# Reshaping a minibinder for a superoxide dismutase

The binder covers a mostly helical surface of superoxide dismutase from a Solirubrobacterales bacterium, where alanines and larger hydrophobic side chains lie among arginines and a tryptophan.

Target: MAGASVKVLAILRPRGASDVRAAIASHAVEELRALWQLYSQGTVREMYSPGGPGAILILETESPATAEALLEQLPLLANHVMALELIELRPFAALRMLFAEAGRD

Starting binder, 88 residues: SPEEEAEGDLLYFVVERAGAGAELAAELFFSLGAEKAFEIMMKEMKKKIEKETDDPKIREKGMKLAKELFETLIEILEDEKRRREARQ

Predicted complex (target, then binder):
């Protein structure tokens, strides 16, 4: 566990409207294996379905650039089936003082 | 084509249902072992596929994908089990 890492939200969404379902299915096994490798290494911490095509991932990496580089190797991103959006997560600033007190209790 | 679209829709359905069932697959694996977990998950998926389509060619392709997905899930769970045992 390195001392400095960032938490990154990754949103994978279909690039286009047509034929995305077939393309997702054709890469599904390889995508699952690749995601498992990232999860088992501790890089991907949580994985969620958005209720349709796509994925929502929580990562901890050295930087958002590192997260992007690793995720772009996933079959669905590498084959341009999905598009990637990354958001660096930080403590919620407006309520930071309140959360800090709650976390100490 | 309509045929290719129907096939793609069914295969995506299989991916989605396998994902939704992964937590149950894990519970079955750790409580009943790999062979029983696989058998149960394949049986349940067959029911879902048969409800979704009457086309025997599409059913066959869906079952083939389901088999590959659940085999991969079991491999993952075996790996996780070994990792847990190595931490002991």
């Amino acid at each position: 566990m390195a001392g400095a890492s960032v938490k990154v939200l990754a949103i994978l969404r279909p690039r286009g409207a047509s034929d995305v379902r077939a393309a997702i299915a054709s890469h599904a096994v390889e995508e699952l294996r690749a995601l498992w490798q990232l999860y088992s290494q501790g890089t991907v911490r949580e994985m969620y379905s958005p209720g349709g095509p796509g994925a929502i991932l929580i990562l901890e990496t050295e930087s958002p650039a590192t997260a992007e580089a690793l995720l772009e190797q996933l079959p669905l991103l590498a084959n341009h089936v999905m598009a990637l959006e990354l958001i660096e997560l930080r403590p919620f600033a407006a309520l930071r003082m309140l959360f800090a007190e709650a976390g100490r209790d | 084509s309509p045929e290719e679209e129907a096939e793609g829709d069914l295969l995506y359905f299989v991916v989605e249902r396998a994902g939704a069932g992964a937590e149950l697959a894990a519970e079955l694996f750790f409580s009943l072992g790999a062979e029983k977990a696989f058998e149960i998950m394949m049986k349940e998926m067959k029911k879902k596929i048969e409800k979704e389509t009457d086309d025997p060619k599409i059913r066959e392709k869906g079952m083939k994908l389901a088999k590959e997905l659940f085999e991969t899930l079991i491999e993952i769970l075996e790996d996780e089990k070994r990792r847990r045992e190595a931490r002991q």

Nothing here is measured: all structures and effects on binding are computed predictions. Each mutant is compared with the parent sequence, the best design so far. Residues belong to the binder unless marked as the target's.

## V15F/T72D

Problem: Val15 rests on target Ala25 and Ala28. Thr72 contacts target Leu32 and hydrogen-bonds to target Arg33. What verdict would you give V15F/T72D?

Solution: Very unfavourable; predicted binding falls sharply, and no reliable complex emerges. Phenylalanine may crowd the alanines, or aspartate may bury a charge.

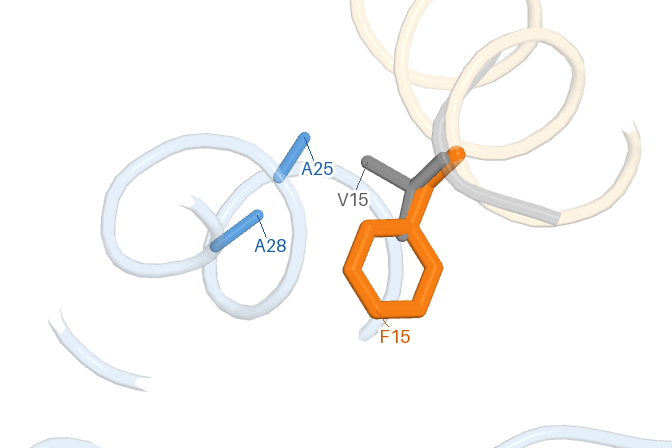
V15F overlaid on the parent's pose by target Ala25 and Ala28, with the old side chain gray, the new orange and target residues blue. Dashes in these pictures mark polar contacts in a single prediction; the description keeps to bonds found in a majority of the models.

## E68Y/T72D/E75Q

Problem: Glu68 grazes target Val29, Thr72 meets target Leu32 and Arg33, and Glu75 salt-bridges that arginine. Would E68Y/T72D/E75Q bind better or worse?

Solution: Far worse in prediction, with no dependable placement. Both mutants carrying T72D fare badly, though neither isolates it.

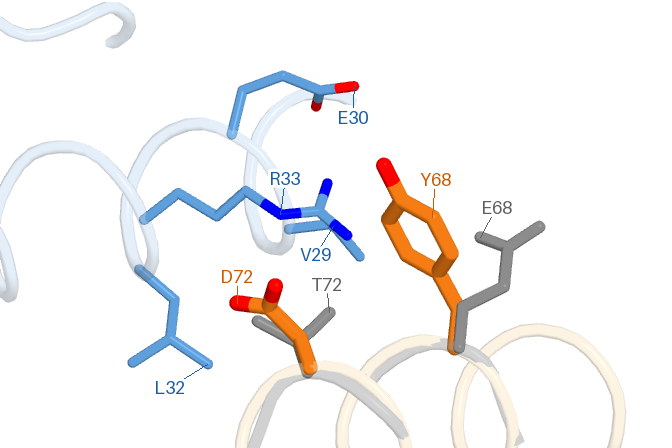
T72D and E68Y overlaid on the parent's pose near target Val29, Leu32 and Arg33.

## Y12W/E68L/I76W

Problem: Tyr12 lies against target Arg21, Ile24 and Pro53, Glu68 brushes target Val29, and Ile76 meets target Leu32 and Trp36. Does binding drop after Y12W/E68L/I76W?

Solution: Yes, predicted binding drops steeply, leaving the binder's position uncertain. Two tryptophans may be more bulk than the interface accommodates.

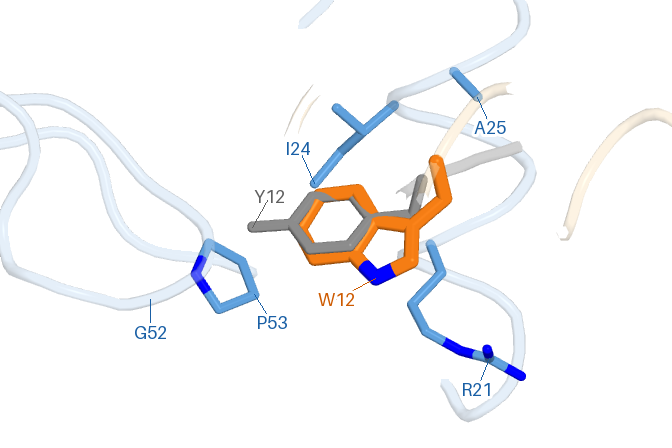
Y12W beside target Arg21, Ile24 and Pro53.

## G8L/L69V

Problem: Gly8 skims target Arg21 and Ala22, while Leu69 covers target Ala28 and Val29. Is G8L/L69V an upgrade or a downgrade?

Solution: A predicted downgrade. Leu8 settles against target Arg21 and Ala22, and Glu5 gains a salt bridge to that arginine, but Val69 only grazes target Val29 and Leu32. Thr72 picks up target Val29 while losing its hydrogen bond to target Arg33. Loosening the centre may outweigh gains at the edge.

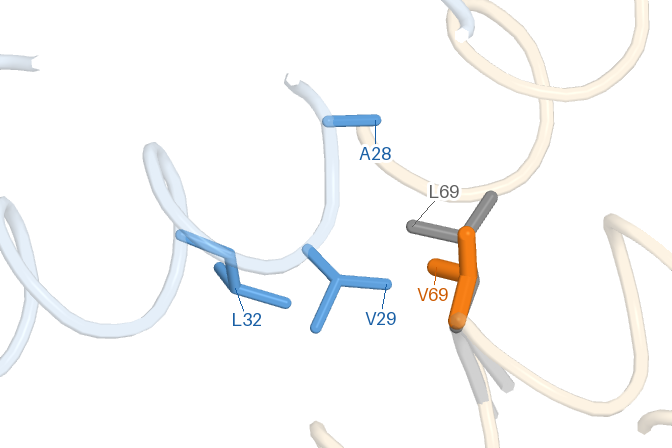
L69V beside target Ala28, Val29 and Leu32.

## E68W/D79L

Problem: Glu68 lightly touches target Val29, and Asp79 hydrogen-bonds to target Trp36. What is your verdict on E68W/D79L?

Solution: Strongly unfavourable for predicted binding, with no trustworthy arrangement. Leucine's side chain cannot make that hydrogen bond, though the added tryptophan could also interfere.

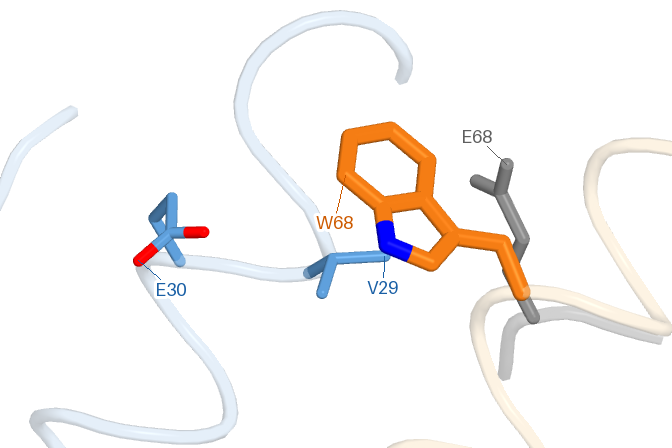
E68W beside target Val29 and Glu30.

## Y12M/L65F/L69N

Problem: Tyr12 contacts target Arg21, Ile24 and Pro53. Leu65 skims target Ala25 and Val29, and Leu69 covers target Ala28 and Val29. Would Y12M/L65F/L69N bind better or worse?

Solution: Much worse, as computed, and the complex is unresolved. Losing tyrosine's ring and setting polar asparagine against hydrophobic surface are plausible costs.

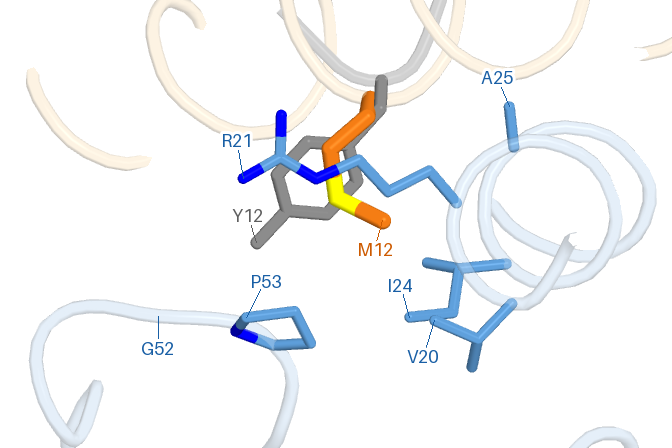
Y12M overlaid on the parent's pose near target Arg21, Ile24 and Pro53.

## Y12Q/L69F/R83H

Problem: Tyr12 sits by target Arg21, Ile24 and Pro53, and Leu69 by target Ala28 and Val29. Arg83 hydrogen-bonds to the backbone of target Ser40. Does Y12Q/L69F/R83H lower binding?

Solution: Yes, predicted binding plunges, without a credible docking. Three interface positions change together, so the blame cannot be divided.

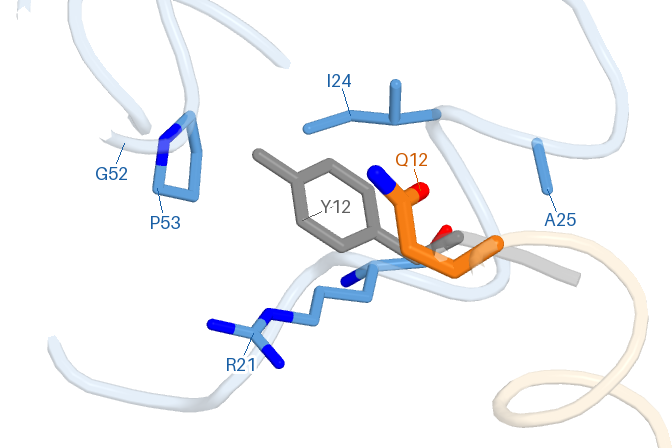
Y12Q beside target Arg21, Ile24 and Pro53.

## V15L/L65K/R83Q

Problem: Val15 meets target Ala25 and Ala28, Leu65 grazes target Ala25 and Val29, and Arg83 hydrogen-bonds to target Ser40. Is V15L/L65K/R83Q an upgrade or a downgrade?

Solution: A computed downgrade. Lys65 hydrogen-bonds to the backbone of target Ala25, but Leu15 keeps only target Ala28, and Gln83 merely brushes target Trp36 and Ser40. Leu69 loses target Ala28, and Thr72 exchanges target Arg33 for target Val29, suggesting a less snug fit overall.

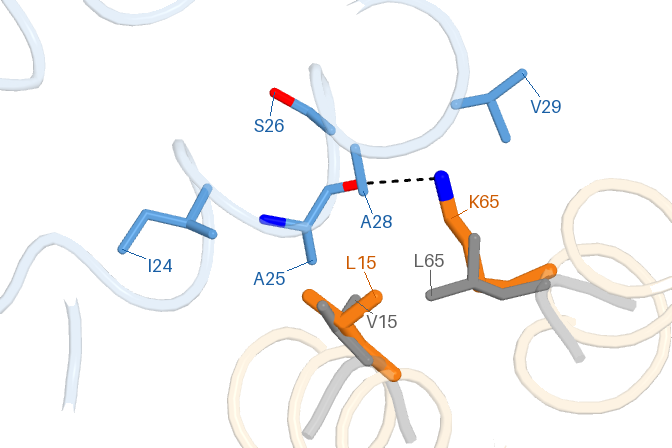
V15L and L65K near target Ala25, Ala28 and Val29.

## G8I/L11H/E80D

Problem: Gly8 has only glancing contact with target Arg21 and Ala22, as does Leu11 with target Ala25 and Glu80 with target Trp36. How would you judge G8I/L11H/E80D?

Solution: Very unfavourable; modelled binding falls steeply and placement becomes uncertain. Such light contacts do not explain so large a loss.

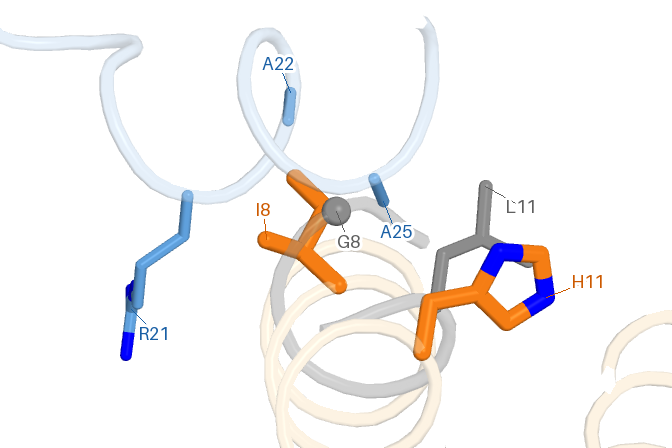
G8I and L11H near target Arg21, Ala22 and Ala25.

## G19L/S31G

Problem: Gly19 and Ser31, in the first helix, have no lasting target contact. Would G19L/S31G bind better or worse?

Solution: Better in prediction, and this mutant becomes the parent sequence. Leu19 reaches target Leu32, plausibly extending the hydrophobic interface, while Gly31 stays clear. The gain comes despite Arg83 losing its hydrogen bond to the backbone of target Ser40.

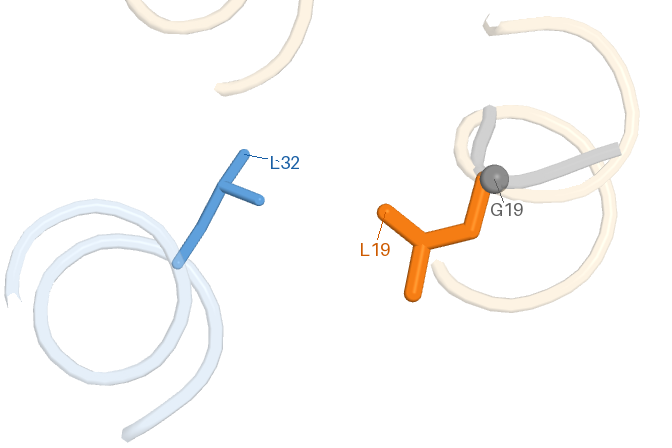
G19L beside target Leu32.

## G31S/D55N

Problem: Neither Gly31 nor the loop residue Asp55 steadily touches the target. Does binding go down after G31S/D55N?

Solution: No, predicted binding stays about level, and the parent sequence stands. Neither replacement engages the target. Restoring serine appears harmless, which points to Leu19 as the source of the preceding gain.

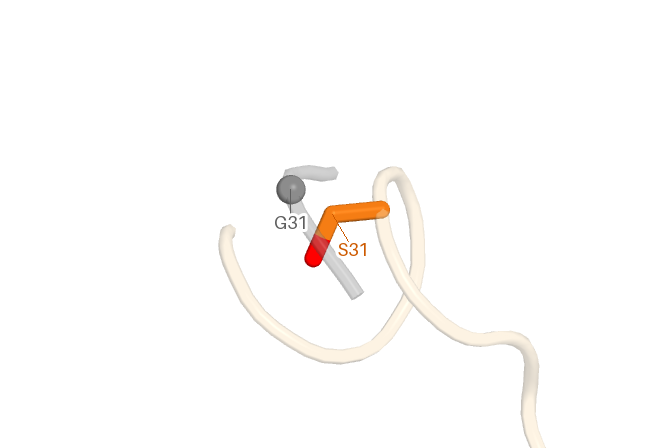
G31S, with no target residue near enough to draw.

## L69S/L73Y/E75D

Problem: Leu69 rests on target Val29 and Leu73 on target Leu32, while Glu75 pairs with target Arg33. Is L69S/L73Y/E75D an upgrade or a downgrade?

Solution: A large predicted downgrade, with no reliable complex. Serine offers less hydrophobic surface, tyrosine may crowd its neighbours, and aspartate may fall short of the arginine.

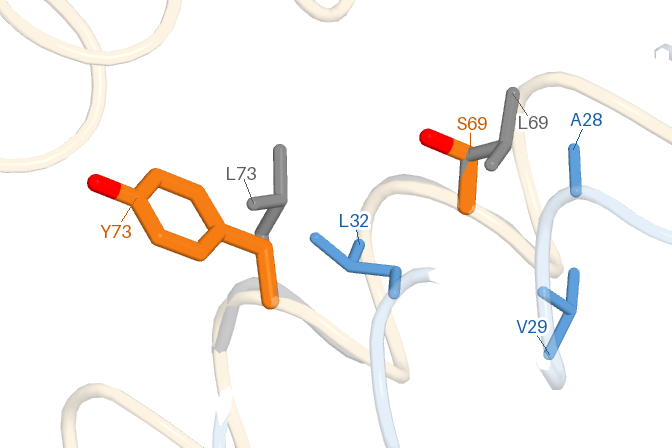
L69S and L73Y overlaid on the parent's pose near target Ala28, Val29 and Leu32.

## E60K/I76F/L77A

Problem: Ile76 contacts target Leu32 and Trp36, whereas Glu60 and Leu77 have no regular target partner. What verdict does E60K/I76F/L77A earn?

Solution: Favourable; predicted binding rises, and all three mutations join the parent sequence. Phe76 spans target Leu32, Arg33 and Trp36, although Thr72 and Leu73 let go of target Leu32. The broad ring may suit this patch, but its contribution is not isolated.

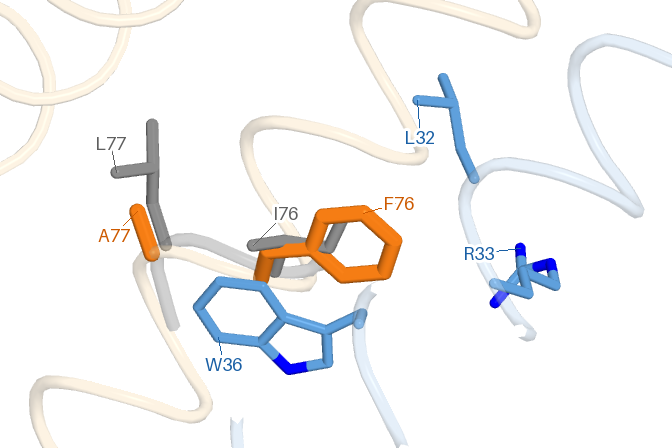
I76F and L77A near target Leu32, Arg33 and Trp36.

## D9T/E75V

Problem: In this parent sequence, Asp9 salt-bridges target Arg21, as Glu75 does target Arg33. Would D9T/E75V bind better or worse?

Solution: Worse, as modelled. Thr9 touches and hydrogen-bonds to target Arg21, but Val75 makes no lasting contact and Thr72 loses target Arg33. A neutral hydrogen bond probably cannot repay two lost charge pairs.

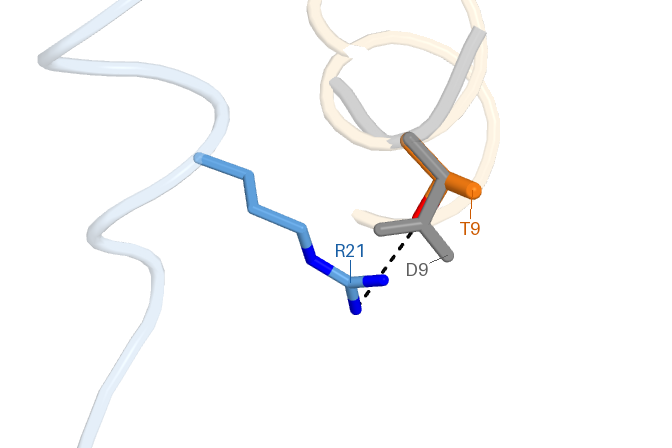
D9T beside target Arg21.

## A20G/E27K/L65F

Problem: Ala20 and Glu27 lack persistent target contacts, and Leu65 just reaches target Ala25. Does A20G/E27K/L65F reduce binding?

Solution: Yes, predicted binding declines. Phe65 presses on target Ala25, while Val15 loses target Ala25 and Ala28. The ring may displace valine, and glycine may also loosen the first helix.

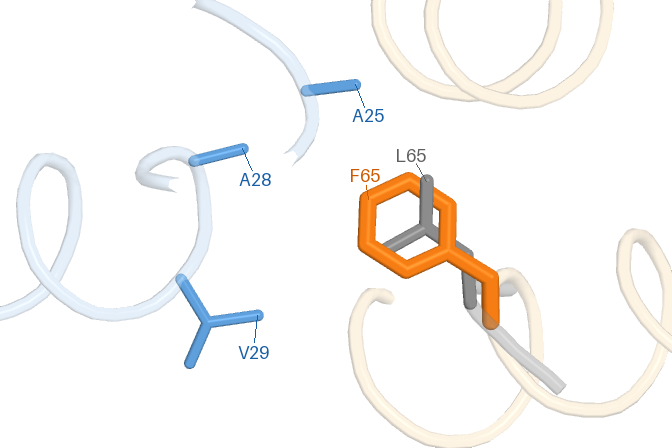
L65F near target Ala25, Ala28 and Val29.

## L65T/L69A/E75Q

Problem: Leu65 grazes target Ala25, Leu69 meets target Val29, and Glu75 pairs with target Arg33. Is L65T/L69A/E75Q an upgrade or a downgrade?

Solution: A severe computed downgrade, with no convincing placement. Trimming two leucines while neutralising the glutamate likely weakens both packing and charge attraction.

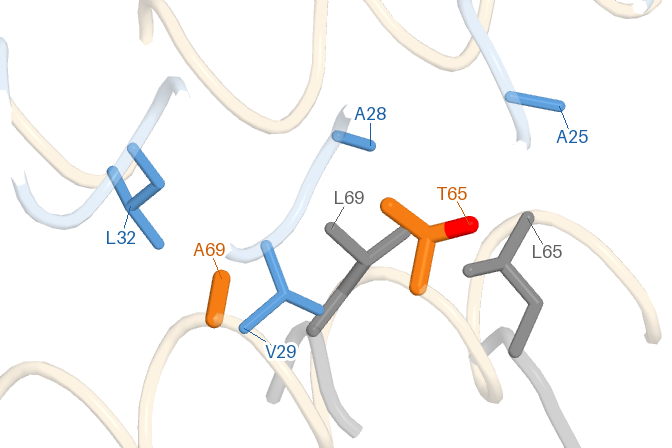
L69A and L65T near target Ala25, Ala28, Val29 and Leu32.

## I40V/M41F

Problem: Ile40 and Met41 sit in the second helix without steady target contact. What is your verdict on I40V/M41F?

Solution: Neutral; predicted binding is essentially flat, and the parent sequence stays. Val15 loses target Ala25, but both new residues remain outside the interface, which may explain the tolerance.

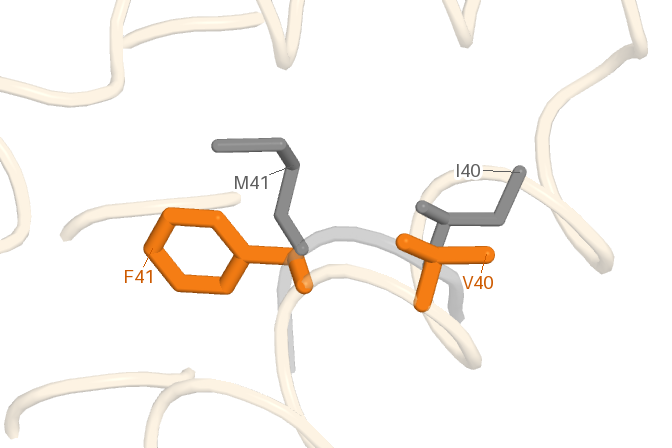
I40V and M41F, with no target residue near enough to draw.

## What the target wants

The best design carries G19L/S31G/E60K/I76F/L77A. It has a confidently modelled interface and is predicted to bind far better than the start.

Final binder: SPEEEAEGDLLYFVVERALAGAELAAELFFGLGAEKAFEIMMKEMKKKIEKETDDPKIRKKGMKLAKELFETLIEFAEDEKRRREARQ

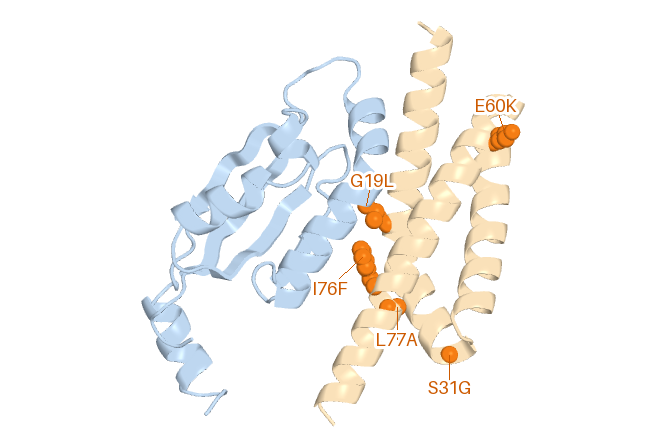
The final complex, with the target pale blue, the binder pale orange and side chains changed from the start as orange spheres.

The predictions favor a hydrophobic centre supplied by the first and third helices: compact Val15 on target Ala25 and Ala28, Leu19 on target Leu32, and Leu69 on target Val29. Aromatic rings flank it, with Tyr12 against target Arg21, Ile24 and Pro53, and Phe76 across target Leu32, Arg33 and Trp36.

Around this centre, they favor acidic partners for the target's arginines: Asp9 for target Arg21 and Glu75 for target Arg33, which Thr72 also touches. Asp79 hydrogen-bonds to target Trp36, Glu80 lies against it, and long Arg83 reaches target Ser40.

The predictions discourage removing those charge pairs, replacing Tyr12 or Leu69, enlarging Val15, or putting aspartate at position 72. Each of these mutations comes with others, so the warnings are firmest for the combinations tried.